User: The target is a plasmid stabilization system protein from the Patescibacteria group.

Target sequence: MKISYIYYHPQFRRSFLNLPRKIQKTAKIKTILFKNNPFTSSLKTHKLSGKLKEHWSFVIGGQYRIIFIFEDNNVIFLDIGTHDIYK

Starting minibinder: MTAEELVEKVKAEYPEFADATPEEDQLVVDLFNAAKGQFGEDEIEAFINYLEKDDDDDEYSPLDAFMQAAFIVLLKEWLKELQ

Predicted structure:
């Protein structure tokens, strides 16, 4: 599956700017992998459960991840950070 | 350049990655294939500068450090091909 376009929610943009620069760099590179194949094995992409069902997550590095949803052939990046973003 | 040639070049330029694992090699292959056609010349130079900018001593996983090194090598090779 190939992603046509990635939309960035305002919360994602705010959270991204507060990340350590090394994590920002990692996130930019992994988004390139994601856009080509969101299920590239290194991303460990998985669907969330409970309150966040229908949401998905992939790993950036350390405890950081991106939460997103699919919208047809596009995605919306909702937030980035540690597990606190699951609230 | 092929994805295999990129892997060998990364290991040559970054001796700390000479014993890269199969997972690390596959990541470089995935980057090579994923990044094709996504960058114009000006974007390449800007991204290289962004990636090479010094960071504070934050800890990376070895896989993340390898990924960044490999991507810098890839971008520089593409820049040469565009010039």
């Amino acid at each position: 599956m190939k992603i046509s376009y990635i939309y960035y929610h305002p919360q994602f943009r705010r959270s991204f700017l507060n990340l350590p620069r090394k994590i920002q760099k990692t996130a930019k590179i992994k988004t390139i992998l994601f856009k080509n194949n969101p299920f590239t094995s290194s991303l460990k992409t998985h669907k969330l459960s409970g309150k966040l069902k229908e949401h998905w997550s992939f790993v950036i590095g350390g405890q950081y991840r991106i939460i997103f949803i699919f919208e047809d052939n596009n995605v919306i990046f909702l937030d980035i950070g540690t597990h606190d973003i699951y609230k | 350049m092929t994805a295999e040639e990129l892997v060998e070049k990364v290991k040559a330029e970054y001796p700390e990655f000479a014993d890269a694992t199969p997972e690390e090699d596959q990541l470089v292959v995935d980057l090579f294939n994923a990044a094709k056609g996504q960058f114009g010349e000006d974007e390449i130079e800007a991204f290289i500068n962004y990636l090479e900018k010094d960071d504070d001593d934050d800890e990376y996983s070895p896989l993340d450090a390898f990924m960044q090194a490999a991507f810098i090598v890839l971008l520089k090779e593409w820049l040469k091909e565009l010039q």

All structures and binding changes here are computational predictions, not measurements.

Would L31Y make this binder worse or better at binding the target?

Advisor: Far worse, by prediction. Leu31, in the binder's second helix, rests against the target's Ile29 and Leu33. With tyrosine, the binder has no reliable placement, perhaps because the larger, polar-tipped ring does not fit this hydrophobic patch.

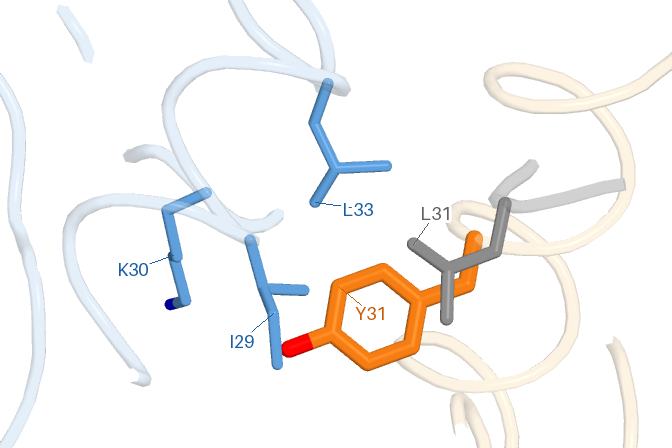
L31Y beside target Ile29, Lys30 and Leu33, with the old side chain gray, the new one orange and target residues blue. Here and below, any dashes link polar atoms that lie close in one sampled model; the text counts only contacts that most of the models share.

User: Is Y50R an upgrade?

Advisor: No, a large predicted downgrade. Tyr50, in the binder's third helix, hydrogen-bonds to target Gln24 and lies against Lys25 and Lys28. The arginine design cannot be placed with confidence. A positive charge between those lysines is a plausible cause.

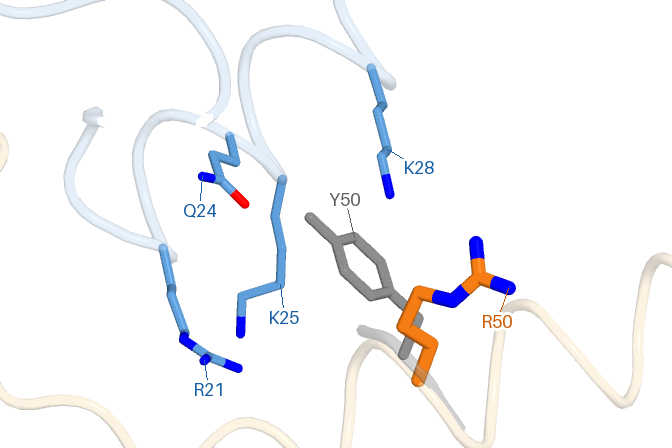
Y50R with target Arg21, Gln24, Lys25 and Lys28.

User: Indicate whether L31I with D64P raises, lowers or preserves binding.

Advisor: The pair lowers predicted binding. Originally, binder Leu31 meets target Ile29 and Leu33, and binder Asp64 meets target Thr26; the new contacts are uncertain. Proline could distort the fourth helix and isoleucine could fit less well, but their effects cannot be separated.

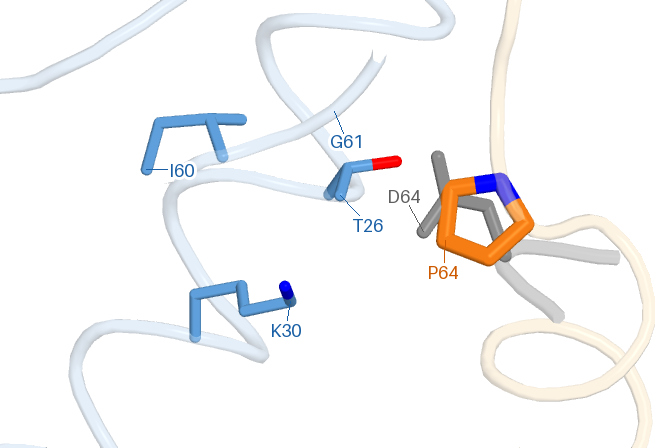
D64P with target Thr26, Lys30, Ile60 and Gly61.

User: Following K53E, how does the binder compare with the running best, still the starting design?

Advisor: It is predicted to bind better. Lys53, in a binder loop, holds a positive charge near the target's Arg21. Glutamate replaces that likely repulsion with a salt bridge and keeps the backbone hydrogen bond to target Lys25. Binder Tyr50 also gains contact with Arg21. K53E is carried forward.

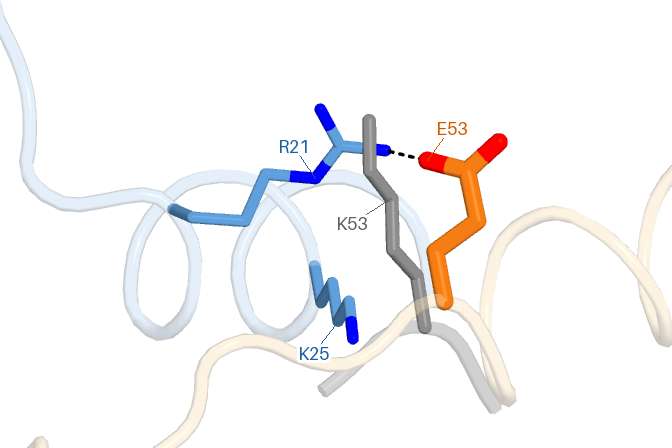
K53E with target Arg21 and Lys25.

User: Claim: the D55P design binds better than the running best. Agree or disagree?

Advisor: Disagree; it is predicted to be about equal, and is not kept. The binder's loop residue Asp55 touches target Arg21 and forms a salt bridge with Lys25. Proline does neither, but binder Asp54 now pairs with Arg21, which may compensate.

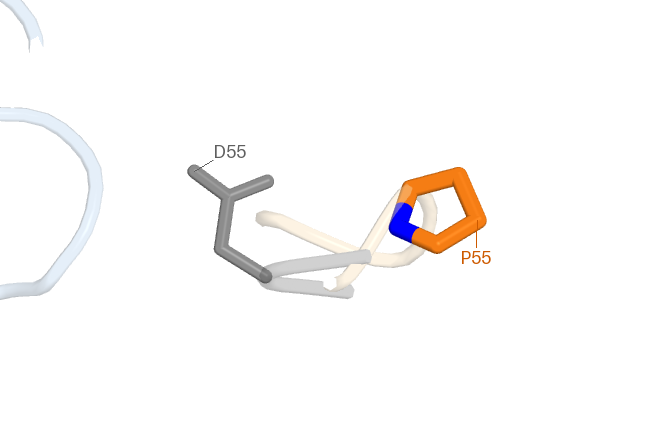
D55P, with the old binder overlaid on the new pose and no target residue close enough to draw.

User: Would E13D with D25T make binding worse or better?

Advisor: Neither, in the model, so neither is kept. These positions in the binder's first and second helices make no lasting target contact before or after. Binder Tyr50 leaves target Arg21 and binder Gln68 loses its hydrogen bond to target Thr26, at no evident cost.

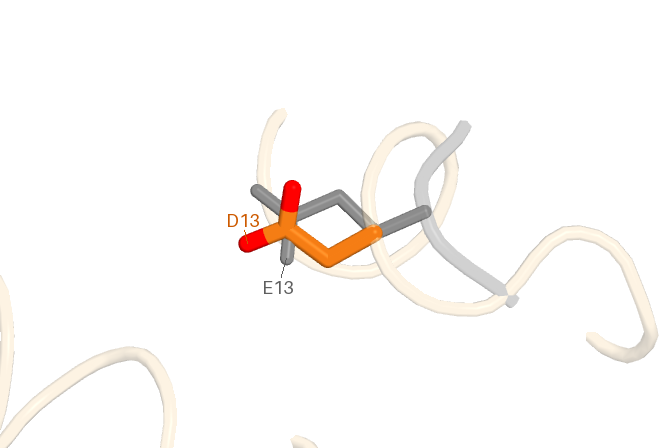
E13D, with no target residue close enough to draw.

User: Is the combination of E23Q, L27K and E53D an upgrade?

Advisor: No, a steep predicted downgrade, with no dependable pose. In the running best, binder Glu23 grazes target Lys44, and binder Leu27 grazes target Leu33 and Ser42. Both substitutions there make the binder more positive against a lysine-rich surface, while the shorter Asp53 might miss target Arg21. Any of the three could be responsible.

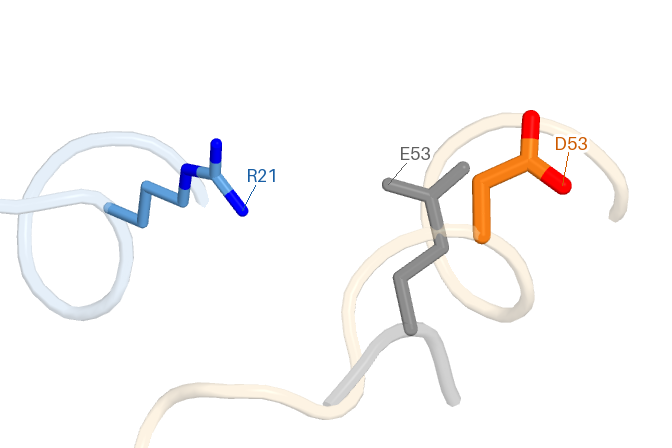
E53D with target Arg21.

User: Does F47I raise, lower or preserve binding?

Advisor: It preserves predicted binding, and is not adopted. Phe47, in the binder's third helix, leans on target Ile32, whereas isoleucine has no stable contact. Binder Tyr50 trades its contact with target Arg21 for a backbone hydrogen bond to Lys25, possibly offsetting the loss.

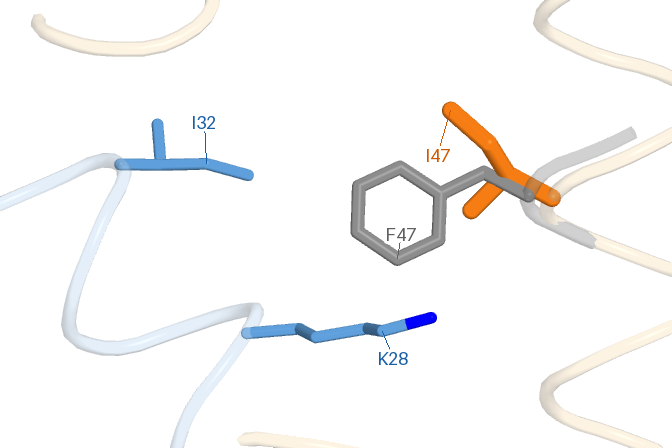
F47I with target Lys28 and Ile32.

User: Following D58G, how does the binder compare with the running best?

Advisor: It binds better in the prediction. The binder's Asp58 only brushes target Lys22, while glycine hydrogen-bonds to it through the backbone. Glycine's flexibility may let the loop settle closer, outweighing the loss of binder Tyr50's contact with target Arg21 and binder Gln68's hydrogen bond to target Thr26. D58G is carried forward.

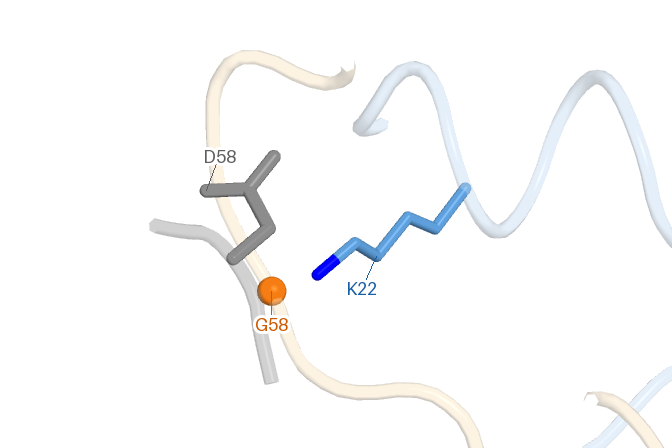
D58G with target Lys22.

User: Claim: Y60M with F66Y beats the running best. Agree or disagree?

Advisor: Agree, it is predicted to bind better, and both are kept. In the binder's loop, Met60 lies against target Lys22 as tyrosine did, while position 66 in the fourth helix stays off the target. Binder Asp64 gains contact with target Thr26, but the contacts do not reveal which substitution helps.

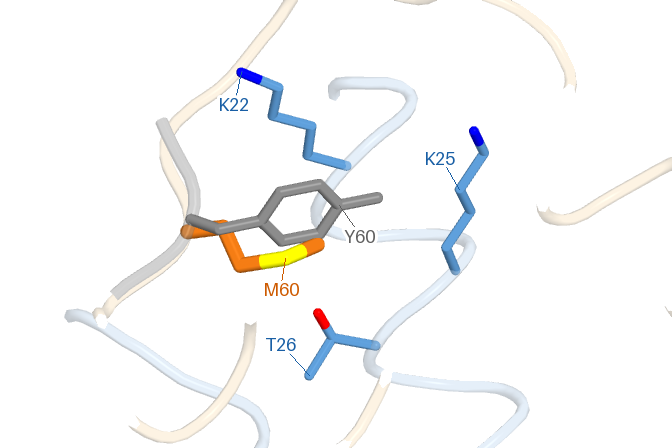
Y60M with target Lys22, Lys25 and Thr26.

User: Hypothetically, would L51D make binding worse or better?

Advisor: Far worse, as modelled. Leu51, in the binder's third helix, sits against target Lys25 and Ile29, with a backbone hydrogen bond to Lys25. Aspartate gains a salt bridge to Lys25 but loses that hydrogen bond and the Ile29 contact, and packing shifts elsewhere. A charge pair seems a poor replacement for hydrophobic contact here.

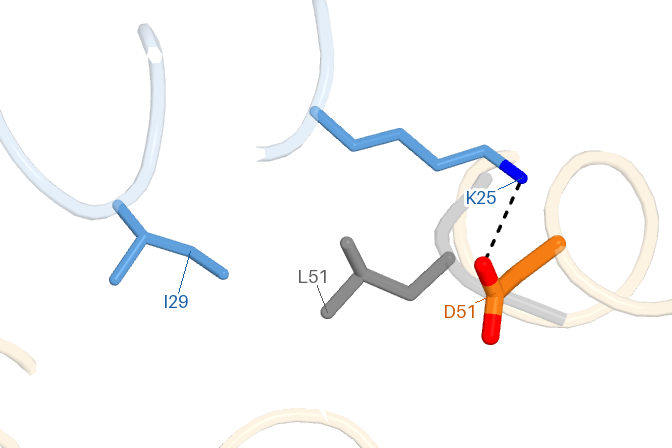
L51D with target Lys25 and Ile29.

User: Is Y50W with D57N an upgrade?

Advisor: No, a large computed downgrade. Binder Trp50 keeps tyrosine's contacts with target Lys25 and Lys28, adding Gln24 and a backbone hydrogen bond to Lys25. However, binder Asn57 gives up aspartate's contacts with target Pro20 and Arg21 and merely skims Lys22. Packing on target Ile29 and Ile32 also thins. Either the bulkier ring or the altered loop could be at fault.

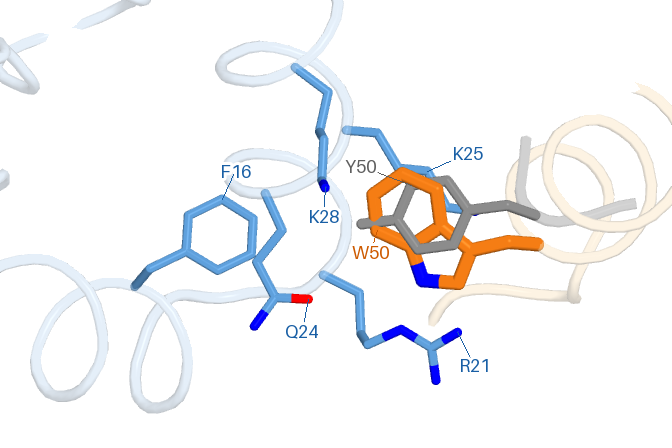
Y50W with target Phe16, Arg21, Gln24, Lys25 and Lys28.

User: Indicate whether A70G, F71L and W78E together raise, lower or preserve binding.

Advisor: They raise predicted binding, and all three are carried forward. In the binder's fourth helix, Leu71 keeps phenylalanine's contact with target Ile29 but not Ile32; positions 70 and 78 stay off the target. Binder Leu31 now reaches Ile32 and binder Met67 reaches target Leu33, though binder Leu51 stops packing against target Lys25. Smaller side chains may let the helices reseat, but no single substitution can be credited.

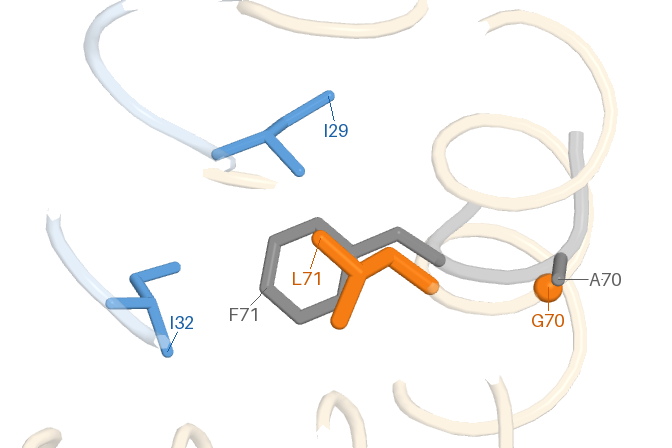
F71L and A70G with target Ile29 and Ile32.

User: Following Q68A, how does the binder compare with the running best?

Advisor: It is expected to bind worse. Gln68, in the binder's fourth helix, presses against target Ile29, which alanine hardly reaches. Binder Asp57 also loses its backbone hydrogen bond with target Lys22. New contacts from binder Phe47 and Tyr50 apparently do not make up the difference.

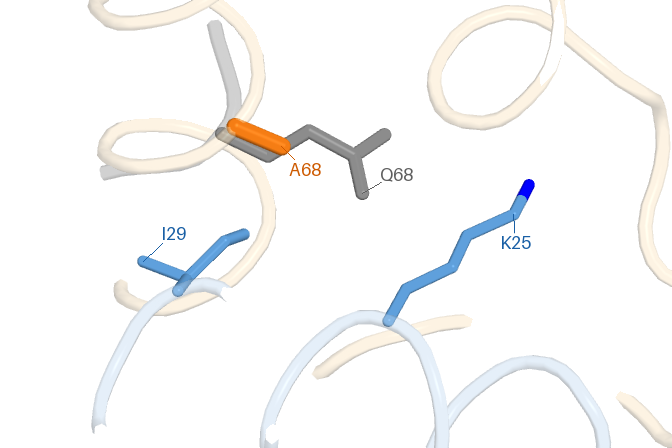
Q68A with target Lys25 and Ile29.

User: Claim: the L51G design is a better binder than the running best. Agree or disagree?

Advisor: Disagree; it is predicted to bind far worse, and its position on the target is unresolved. Glycine could in principle keep the backbone hydrogen bond to target Lys25, but it has no side chain to cover Ile29 and may loosen the binder's helix.

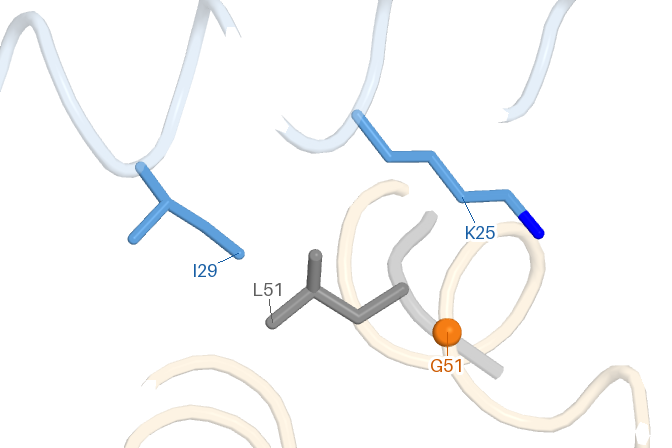
L51G with target Lys25 and Ile29.

User: Would M67E make binding worse or better?

Advisor: Neither, by prediction, so methionine stays. Met67, in the binder's fourth helix, touches target Ile29, Lys30 and Leu33. Glutamate exchanges that packing for a salt bridge with Lys30. Together with small shifts elsewhere, this appears to be an even trade.

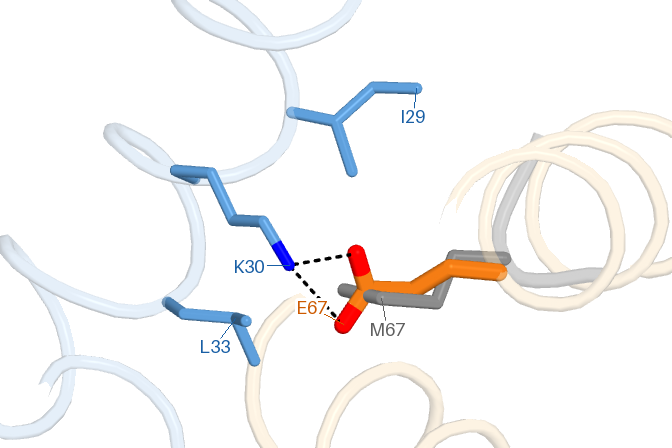
M67E with target Ile29, Lys30 and Leu33.

User: Is the design with L27Y, F39L and L51F an upgrade?

Advisor: No, a predicted downgrade. Binder position 27 moves from target Leu33 to Ser42, and binder positions 39 and 47 both let go of target Ile32. Binder Phe51 keeps target Ile29 and adds packing against Lys25 and Lys28. The lost hydrophobic contacts may outweigh these gains, though the three effects are entangled.

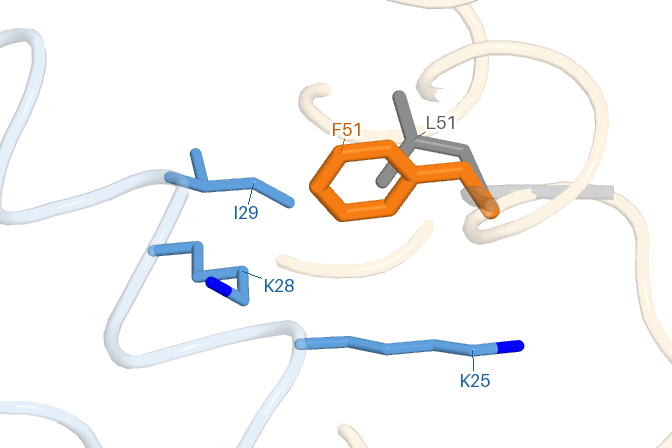
L51F with target Lys25, Lys28 and Ile29.

User: Does L51Q with D57L raise, lower or preserve binding?

Advisor: It lowers modelled binding. Binder Gln51 retains leucine's contacts and adds packing and a hydrogen bond at target Lys25. Binder Leu57, however, loses aspartate's whole hold on target Pro20, Arg21 and Lys22, including hydrogen bonds to their backbone. That loss is a plausible cause, although a polar residue at 51 may also contribute.

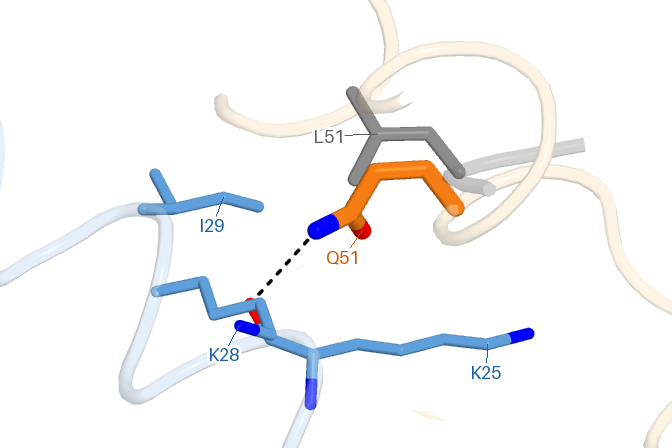
L51Q with target Lys25, Lys28 and Ile29.

User: Which design is best overall?

Advisor: The one carrying K53E, D58G, Y60M, F66Y, A70G, F71L and W78E, which is predicted to bind far better than the start.

Its sequence: MTAEELVEKVKAEYPEFADATPEEDQLVVDLFNAAKGQFGEDEIEAFINYLEEDDDDGEMSPLDAYMQAGLIVLLKEELKELQ

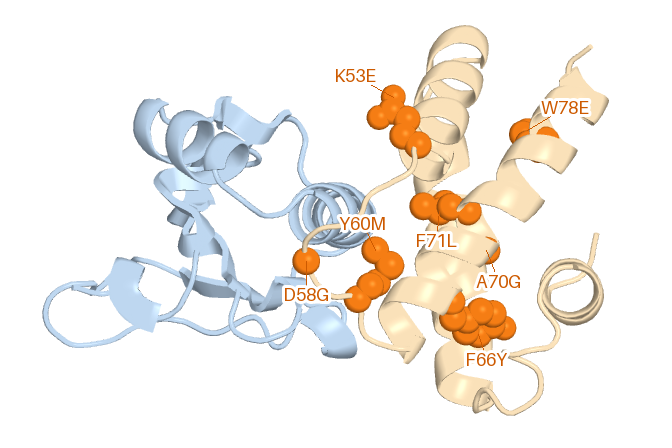
The final complex, with the target pale blue, the binder pale orange and side chains that differ from the start as orange spheres.

User: What does this target want from a binder?

Advisor: The predictions favor hydrophobic cover for the target's Ile29, Ile32 and Leu33. Binder Leu31 and Leu51 look central, supported by Leu27, Phe39, Leu71 and the long side chain of Gln68. Binder positions 47 and 67 are more forgiving, accepting isoleucine and glutamate respectively.

Along the target's positive stretch of Arg21, Lys22 and Lys25, they favor an acidic binder loop: Glu53 and the more replaceable Asp55 for salt bridges, Asp57 for hydrogen bonds to the target backbone, and glycine at 58. Binder Tyr50 suits the flanks of target Lys25 and Lys28.

They argue against positive charge at binder positions 50 and 53, tyrosine at 31, aspartate or glycine at 51, and alanine at 68. An added salt bridge is not enough in itself: it is predicted to help where it replaces a like-charge pairing, but is neutral or harmful where it displaces hydrophobic packing.